The binder covers a helical face of a DUF465 domain-containing protein from Thermodesulfobacteriota. This surface is rich in arginine, lysine and glutamate, with a few hydrophobic side chains among them. The binder is a nanobody, and both chains are numbered sequentially, without an antibody numbering scheme. All structures and binding effects described here are computed predictions, not measurements.

Target: MEPRDEAIAKILVKESEEFRREMEAHQRYERILEELNRRPHLTPEEEMERKKIQKLKLAGKDRMARMILAYRKAHPEVGS

Starting nanobody: QVQLQESGGGLVQAGGSLRLSCAASGSISRMAFMGWYRQAPGKQREFVAISGGVTTDYAGSVKGRFTISRDNAKNTVYLQMNSLEPEDTAVYYCNVEDNGVDYWGQGTQVTVSA

In silico complex, binder last:
């Protein structure tokens, strides 16, 4: 993550309930994926759930990136 | 379309146990995520536990003390809460995420006295 985006993310964690929820969800998805990836063999249901979680994680990351961009546009002095 | 009914909240002394239940009315997929969140007075709603079809995850503050489980035949998720402490006092909310749609229950009060 770029330093400017990291600074904005720290601000959003403090100021935005929505961003905190997205960050918590992202961390949760990462933990679940790590657990699935430790399993030596995945069943078809486990493979499908891994794919669902990967998609949810990506979508949440995109939403957070958009929030960071929107904040930067509204506060050009931050993280420059 | 999906409605959630929590039950099992109440007053308990520290060190005690409670079991929360949340029954979903309507049809939900086996791949749905069912979980629990909580909100203490003056605080933001926080994640507690979640169950997918084949996975679970817990907040660090409850890991080892709380256990989430599901009965898919009853469309019901449970939260077994052991070793309760006053800091666990909150309104507990059931959540279901199914095909990108979030459903929330009305909440059940859990109060843990010293």
């Amino acid at each position: 993550m770029e330093p400017r985006d990291e600074a904005i993310a720290k601000i959003l964690v403090k100021e935005s309930e929505e961003f905190r929820r997205e960050m918590e969800a992202h961390q949760r998805y990462e933990r679940i994926l790590e657990e699935l990836n430790r399993r030596p063999h995945l069943t078809p249901e486990e493979e499908m759930e891994r794919k669902k979680i990967q998609k949810l994680k990506l979508a949440g990351k995109d939403r957070m990136a958009r929030m960071i961009l929107a904040y930067r546009k509204a506060h050009p002095e931050v993280g420059s | 379309q999906v409605q959630l009914q929590e039950s099992g909240g109440g007053l308990v002394q520290a060190g005690g146990s409670l079991r929360l239940s949340c029954a979903a009315s309507g049809s939900i997929s086996r791949m749905a995520f069912m979980g629990w969140y909580r909100q203490a007075p003056g605080k933001q709603r926080e994640f507690v536990a979640i169950s997918g079809g084949v996975t679970t995850d817990y907040a660090g503050s409850v890991k080892g003390r709380f256990t989430i489980s599901r009965d898919n035949a009853k469309n019901t998720v449970y939260l077994q809460m052991n070793s309760l402490e006053p800091e666990d006092t909150a309104v507990y909310y059931c959540n279901v995420e199914d095909n990108g749609v979030d459903y929330w229950g009305q909440g059940t009060q859990v109060t843990v006295s010293a």

Initially, the binder's CDR1 loop lies against target residues Met48, Glu49, Lys52 and Ile53. CDR2 reaches from the target's Glu45 and Glu49 to Arg28 and Arg31, CDR3 meets Lys52, and the framework touches Arg20, Glu24 and Arg28. Each variant is compared with the parent sequence, the best design up to that point. Edited residues always belong to the binder.

## Variant 1: positions 53 and 102

This variant has isoleucine in place of Gly53, whose backbone hydrogen-bonds to the target's Glu49, and glutamate in place of Asp102, a CDR3 residue without a lasting contact. The pair is predicted to improve binding and is carried forward. The backbone bond survives, and Glu102 forms a salt bridge with the target's Arg21. Glutamate's extra reach may explain the gain, though neither edit is tested alone.

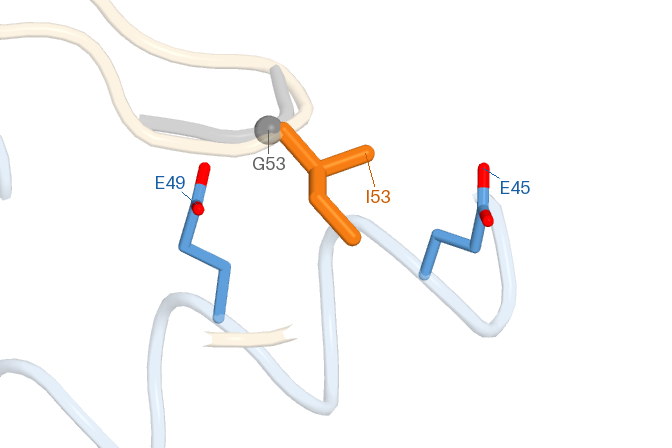
Isoleucine (orange) in place of Gly53 (gray), beside the target's Glu45 and Glu49 (blue). Each close-up shows one of several predicted models, with close polar atoms joined by dashes; the description keeps to bonds found in a majority of the models.

## Variant 2: positions 31, 33 and 52

Serine goes in place of Met31, aspartate in place of Phe33 and alanine in place of Gly52. Met31 touches the target's Met48, Glu49 and Lys52; Phe33 covers Glu49, Lys52, Ile53 and Leu56; Gly52 grazes Glu49. The variant ranks far worse, and no reliable complex emerges. Stripping hydrophobic bulk from CDR1 is a plausible cause.

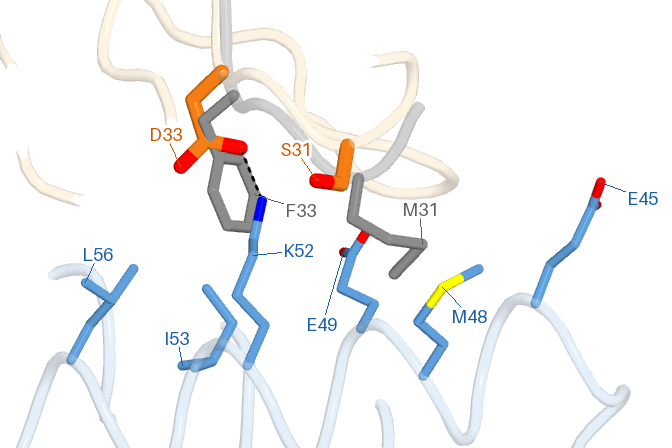
Serine in place of Met31 and aspartate in place of Phe33, with target Met48, Glu49, Lys52, Ile53 and Leu56.

## Variant 3: positions 55 and 57

CDR2 receives arginine in place of Thr55 and glutamine in place of Asp57. Thr55 touches the target's Ile32 and Leu36 and hydrogen-bonds to Glu49, while Asp57 lies against Arg28 and Ile32 and pairs with Arg31. Predicted binding is much weaker. Arg55 bridges to the target's Glu35 but approaches Arg39 and loses the Glu49 bonds, and neutral Gln57 gives up the Arg31 salt bridge. These losses probably outweigh the new charge pair.

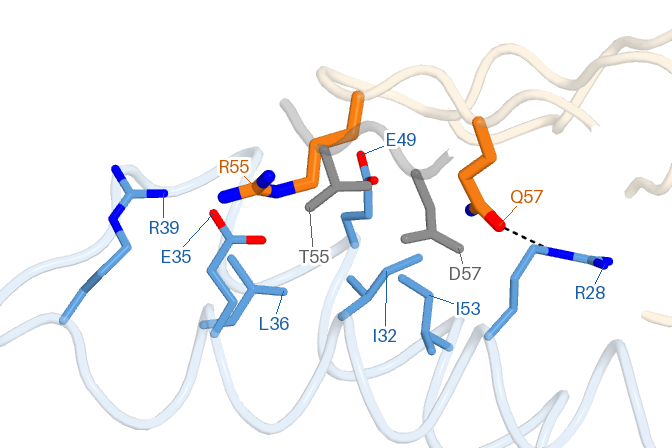
Arginine in place of Thr55 and glutamine in place of Asp57, with target Arg28, Ile32, Glu35, Arg39 and Glu49.

## Variant 4: positions 30 and 97

The edits are serine in place of Arg30, which pairs with the target's Glu45, and asparagine in place of Glu97, which pairs with Lys52 and touches Leu56. Predicted binding is about the same, so the parent sequence stays. Both salt bridges disappear, suggesting that they contribute little here, as often happens when water competes for exposed charges.

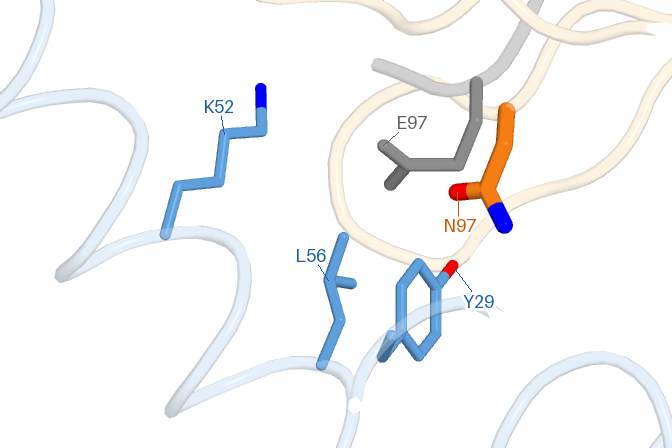
Asparagine in place of Glu97, with target Tyr29, Lys52 and Leu56.

## Variant 5: positions 54 and 97

Here arginine stands in place of both Val54, which contacts the target's Glu46 and Glu49, and Glu97, the partner of Lys52. The variant ranks level with the parent sequence and is not kept. Arg54 bridges to the target's Glu45, and Arg97 to Glu22. However, Arg97 also nears the target's Arg28 and Arg63, and CDR1 loses contacts, so gains and costs may cancel.

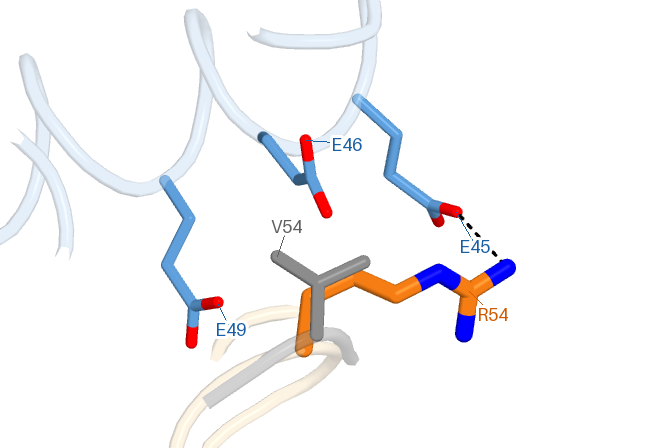
Arginine in place of Val54, with target Glu45, Glu46 and Glu49.

## Variant 6: positions 52 and 98

Histidine in place of Gly52 accompanies tryptophan in place of Asp98. The old residues only brush the target's Glu49 and Lys52, respectively. The edits are expected to hurt greatly. His52 reaches the target's Ile32 and hydrogen-bonds to Glu49, while Trp98 adds almost nothing. The binder shifts, and its Met31 loses hold of Met48 and Lys52, perhaps because one of the new rings fits poorly in the original arrangement.

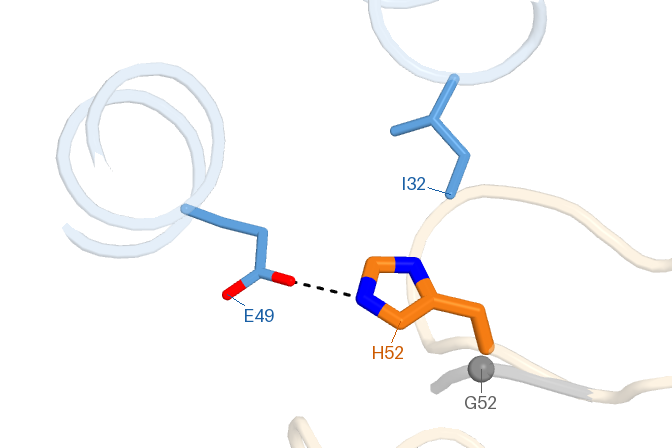
Histidine in place of Gly52, with target Ile32 and Glu49 and the old binder laid onto the new pose.

## Variant 7: positions 55, 57 and 97

This variant has phenylalanine in place of Thr55, glutamate in place of Asp57 and proline in place of Glu97. The old side chains bond to the target's Glu49, Arg31 and Lys52, respectively. Predicted binding is stronger, and all three edits enter the parent sequence.

Phe55 rests against the target's Ile32 and retains the backbone bond to Glu49. Glu57 preserves the Arg31 salt bridge, and Pro97 touches Leu56 without pairing with Lys52. In the framework, Tyr37 gains contact with the target's Arg21 and Arg45 with Glu17. Nonpolar contact and a stiffer CDR3 may seat the binder better, but the credit cannot be divided.

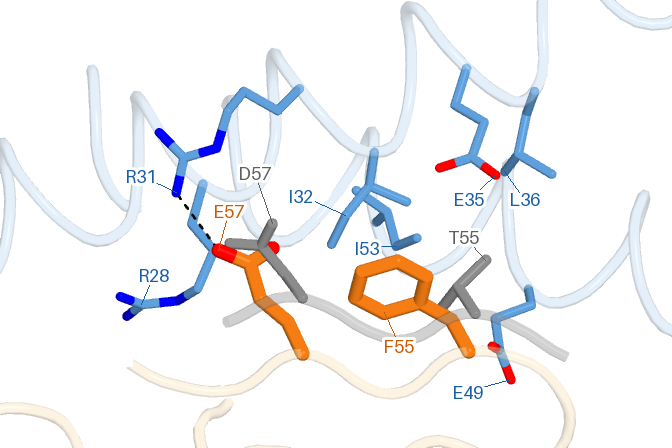
Phenylalanine in place of Thr55 and glutamate in place of Asp57, with target Arg28, Arg31, Ile32 and Glu49.

## Variant 8: positions 33, 97 and 100

The edits put leucine in place of Phe33, aspartate in place of Pro97 and lysine in place of Gly100. Phe33 and Pro97 both touch the target's Leu56, and Gly100 skims Arg63. Together they are predicted to impair binding severely. Leu33 still covers the target's Ile53 and Leu56, but Asp97 trades Leu56 for a hydrogen bond to Tyr29, and Lys100 finds no partner. Backbone bonds to the target's Glu49 and Arg63 vanish, possibly because CDR3 reshapes and unsettles the fit.

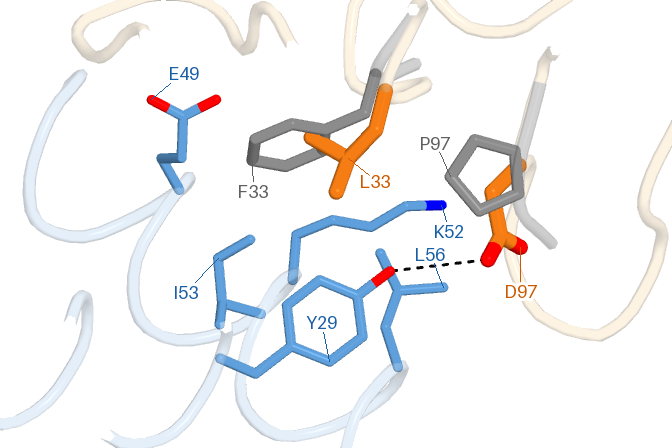
Leucine in place of Phe33 and aspartate in place of Pro97, with target Tyr29, Ile53 and Leu56.

## Variant 9: positions 52, 57 and 99

Tyrosine goes in place of Gly52, at the edge of the target's Glu49; isoleucine in place of Glu57, the partner of Arg31; and tryptophan in place of Asn99, whose backbone bonds to Arg63. This variant ranks far worse and has no dependable placement. Either the added rings or the loss of an acid beside the target's arginines could be responsible.

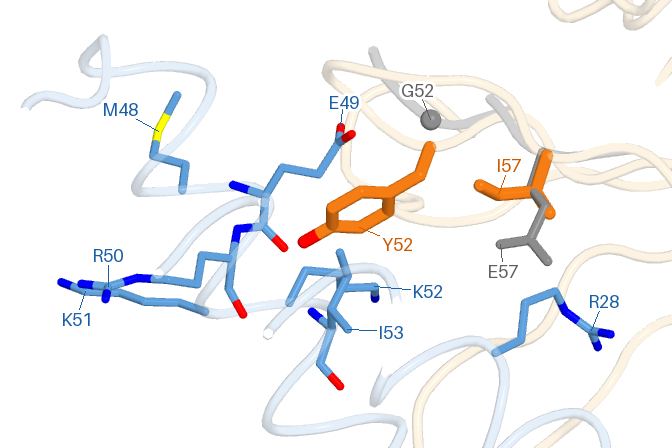
Isoleucine in place of Glu57 and tyrosine in place of Gly52, laid onto the earlier pose, with target Arg28, Glu49 and Ile53.

## Variant 10: positions 55 and 97

Glycine in place of Phe55 comes with serine in place of Pro97. The old residues touch the target's Ile32 and Leu56, respectively. A large loss of binding is predicted, with the binder's position left uncertain. Both edits remove nonpolar surface and add backbone freedom, which could make the loops harder to hold against the helices.

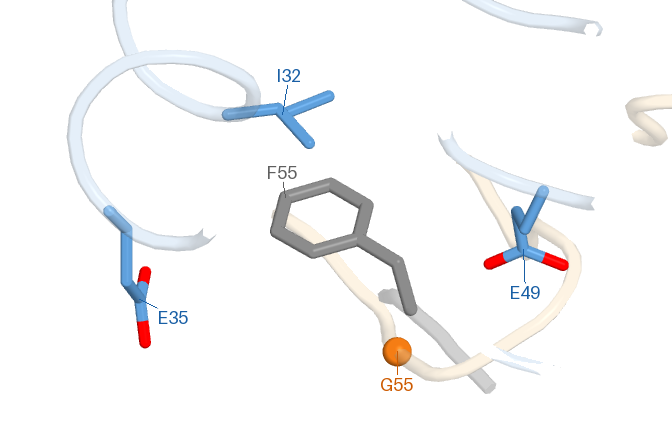
Glycine in place of Phe55, laid onto the earlier pose, with target Ile32, Glu35 and Glu49.

## Variant 11: positions 33 and 97

Arginine in place of Phe33 and phenylalanine in place of Pro97 alter the residues covering the target's Ile53 and Leu56. The pair is predicted to weaken binding sharply, and the modelled complex is unreliable. Arginine would bring positive charge to a hydrophobic patch beside the target's Lys52, and phenylalanine may be too bulky for the space proline occupies.

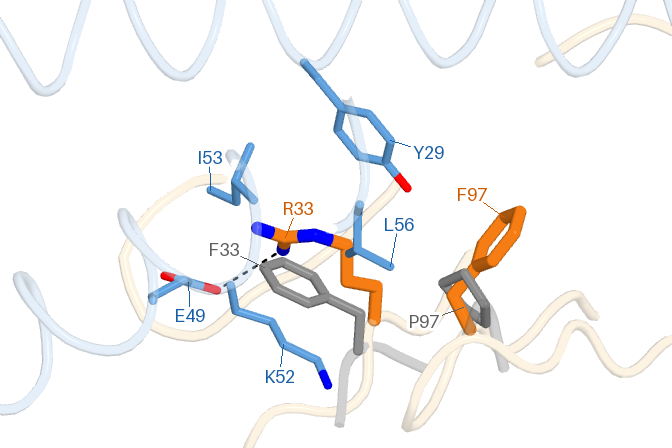
Arginine in place of Phe33 and phenylalanine in place of Pro97, with target Lys52, Ile53 and Leu56.

## Variant 12: positions 99 and 102

CDR3 takes aspartate in place of Asn99, which bonds to the target's Arg63, and glutamine in place of Glu102, which pairs with Arg21 but lies near Glu22. Predicted binding hardly changes, and the parent sequence stands. Both bonds disappear, leaving glancing contacts. Relief of the repulsion from the target's Glu22 may offset the loss.

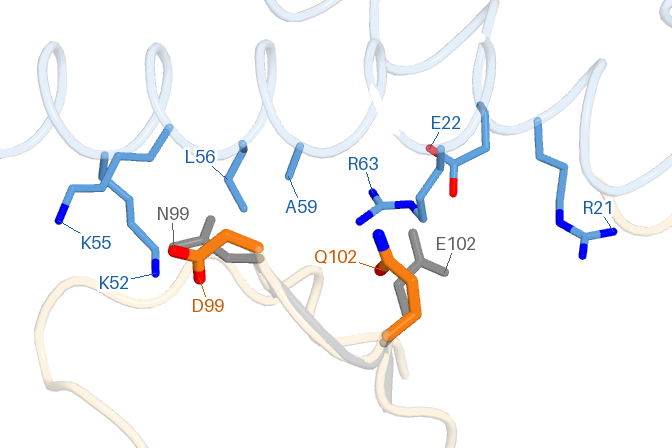
Aspartate in place of Asn99 and glutamine in place of Glu102, with target Arg21, Glu22 and Arg63.

## Variant 13: positions 53 and 55

The edits are glutamate in place of Ile53 and arginine in place of Phe55. Both old residues bond to the target's Glu49 through the backbone, and Phe55 also touches Ile32. The variant ranks much worse, with no trustworthy binding arrangement. Glu53 would face the target's acidic Glu45 and Glu49, and Arg55 again puts a charge beside hydrophobic Ile32. Either could disturb CDR2.

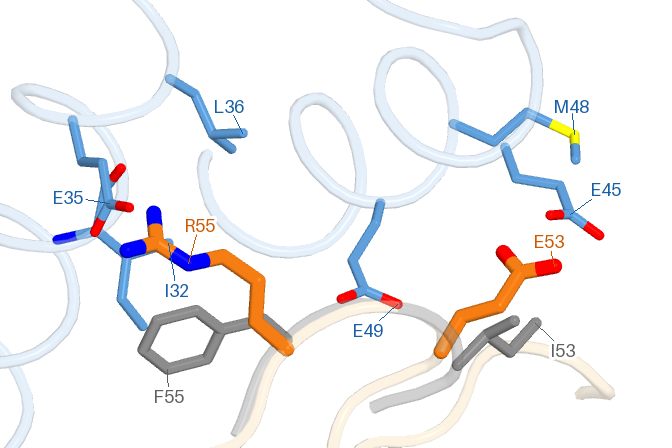
Glutamate in place of Ile53 and arginine in place of Phe55, laid onto the earlier pose, with target Ile32, Glu45 and Glu49.

## Variant 14: positions 55 and 99

Threonine returns in place of Phe55, next to the target's Ile32, along with arginine in place of Asn99, next to Arg63. These edits are expected to hurt badly, and no credible complex is found. Threonine served in earlier parent sequences, so suspicion falls on Arg99 among the target's positive charges, although threonine may also suit the altered surroundings less well.

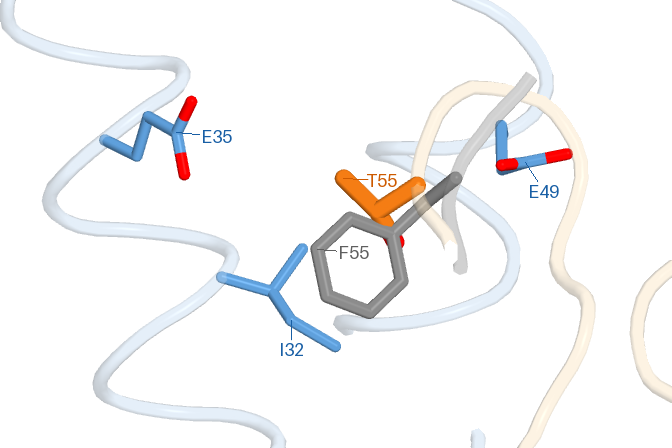
Threonine in place of Phe55, laid onto the earlier pose, with target Ile32, Glu35 and Glu49.

## Variant 15: positions 33 and 55

This variant has leucine in place of Phe33, which spans the target's Glu49, Lys52, Ile53 and Leu56, and histidine in place of Phe55, beside Ile32. It is predicted to strengthen binding and becomes the parent sequence.

Leu33 confines itself to the target's hydrophobic Ile53 and Leu56. His55 retains the Ile32 contact and the Glu49 backbone bond, and the binder's Asn99 gains contact with Ala59. Smaller side chains may fit more comfortably, with a polar ring suiting the nearby glutamates. Leucine's presence here suggests that the trouble in variant 8 lay in CDR3.

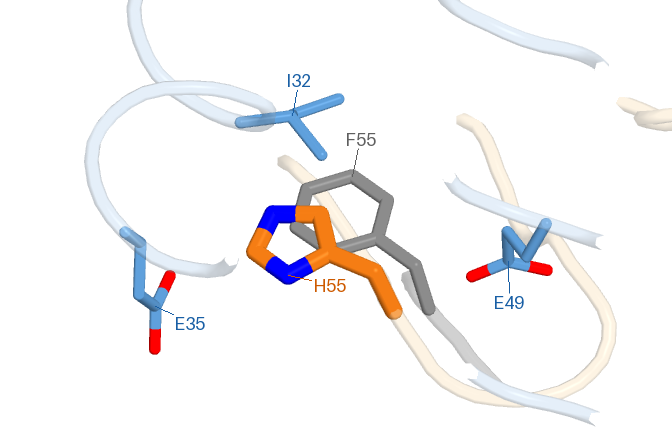
Histidine in place of Phe55, with target Ile32, Glu35 and Glu49.

## Variant 16: positions 57 and 97

Two starting residues return: aspartate in place of Glu57, which contacts the target's Arg28 and Arg31, and glutamate in place of Pro97, which touches Leu56. Predicted binding is far weaker. Asp57 holds the same partners, and Glu97 even restores the Lys52 salt bridge. The binder loses contacts with the target's Arg20 and Ala59, which hints at poorer seating, but the local contacts do not explain so large a drop.

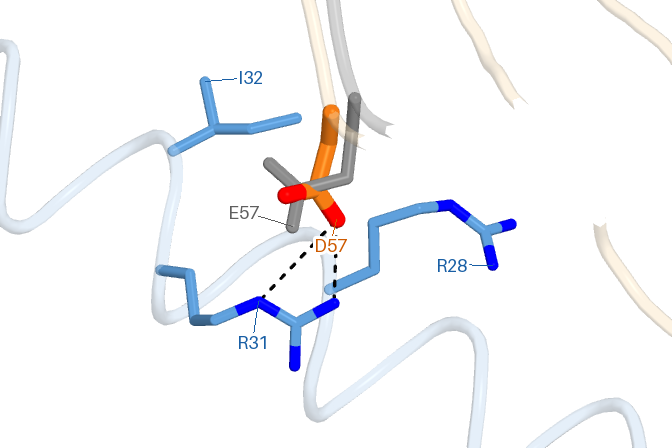
Aspartate in place of Glu57, with target Arg28, Arg31 and Ile32.

## Variant 17: positions 52, 57 and 97

Aspartate in place of Glu57 and glutamate in place of Pro97 are now joined by leucine in place of Gly52. The old residues meet the target's Arg28 and Arg31, Leu56 and, faintly, Glu49. The variant ranks about even with the parent sequence, which is retained. Leu52 nestles against the target's Ile32 and Glu49, and Asp57 pairs with both Arg28 and Arg31. Leucine is the only difference from variant 16, so it accounts for the predicted recovery, probably by filling space beside Ile32.

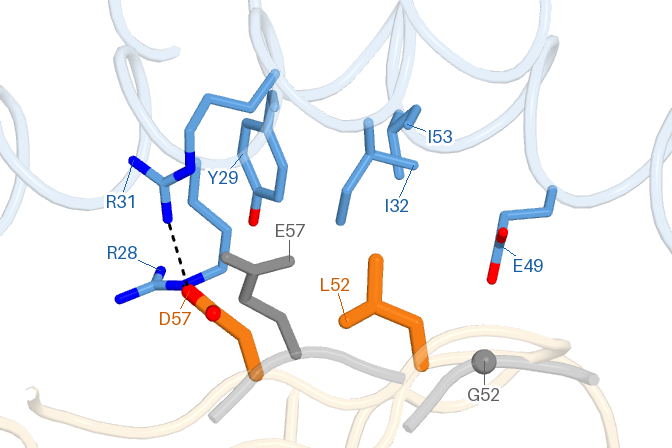
Aspartate in place of Glu57 and leucine in place of Gly52, with target Arg28, Arg31, Ile32 and Glu49.

## Variant 18: positions 32, 52 and 99

Valine goes in place of Ala32, threonine in place of Gly52 and aspartate in place of Asn99. The first two lightly touch the target's Lys52 and Glu49, and Asn99 contacts Ala59 and Arg63. The combination is predicted to impair binding. Val32 meets the target's Glu49 and Lys52, Thr52 hydrogen-bonds to Glu49, and Asp99 pairs with Lys52. Meanwhile, the binder's Met31 leaves Met48 and Glu49, and His55 loses its backbone bond, so the new contacts seem to displace more useful ones.

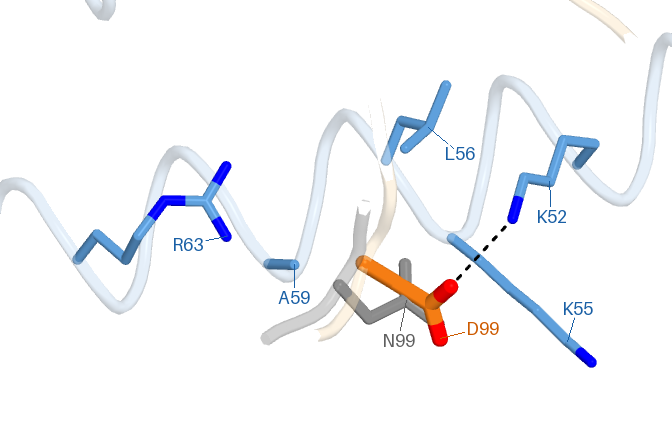
Aspartate in place of Asn99, with target Lys52, Lys55, Ala59 and Arg63.

## Variant 19: positions 53 and 99

Phenylalanine in place of Ile53, which contacts the target's Glu45 and Glu49, is paired with alanine in place of Asn99, beside Ala59 and Arg63. Predicted binding is essentially unchanged, and neither edit is kept. Phe53 makes the same contacts as isoleucine, and Ala99 retains the bond to the target's Arg63. Both positions hydrogen-bond through the backbone, which probably explains their tolerance of these edits.

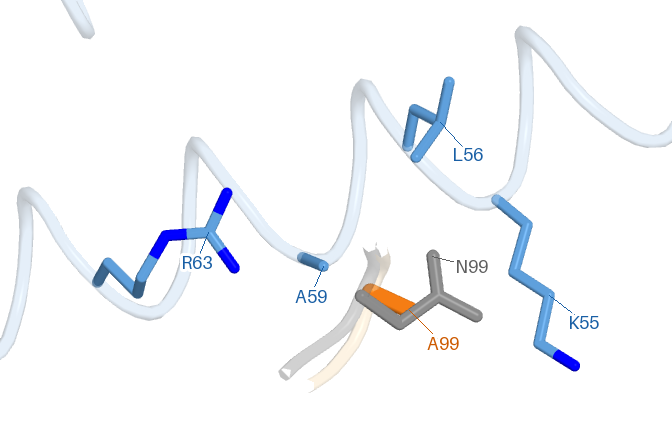
Alanine in place of Asn99, with target Lys55, Leu56, Ala59 and Arg63.

## The resulting design and its target

The best design overall is variant 15: QVQLQESGGGLVQAGGSLRLSCAASGSISRMALMGWYRQAPGKQREFVAISGIVHTEYAGSVKGRFTISRDNAKNTVYLQMNSLEPEDTAVYYCNVPDNGVEYWGQGTQVTVSA

It differs from the start by Leu33, Ile53, His55, Glu57, Pro97 and Glu102. It ranks far better than the starting nanobody, and its interface is predicted with confidence.

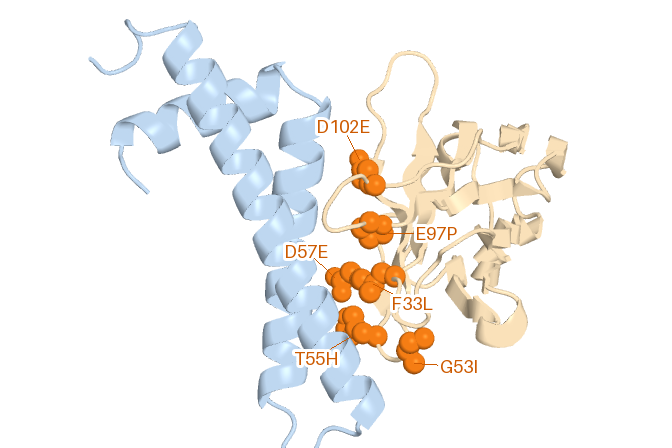
The final complex, with the target pale blue, the binder pale orange and side chains that differ from the start as orange spheres.

The predictions favor nonpolar cover for the target's hydrophobic spots: methionine at binder position 31 against Met48, leucine at 33 against Ile53 and Leu56, and proline at 97 against Leu56. They favor a CDR2 backbone that bonds to the target's Glu49 from positions 53 to 55, with a nonpolar residue at 53 and a ring such as histidine at 55 beside Ile32. Position 57 appears to need an acid facing the target's Arg28 and Arg31. Glycine suits position 52, though leucine helps in one background, and modest side chains suit 99. The framework's Tyr37, Gln44, Arg45 and Phe47, never edited, extend the interface over the target's Glu17, Arg20, Arg21 and Arg28.

The salt bridges from binder positions 30, 97 and 102 appear dispensable, and adding a charge pair is no assurance of stronger predicted binding. With the caution that edits came in groups, the predictions argue against charge at 33, an acid at 53, arginine or glycine at 55, a neutral residue at 57, rings at 52, and arginine or tryptophan at 99.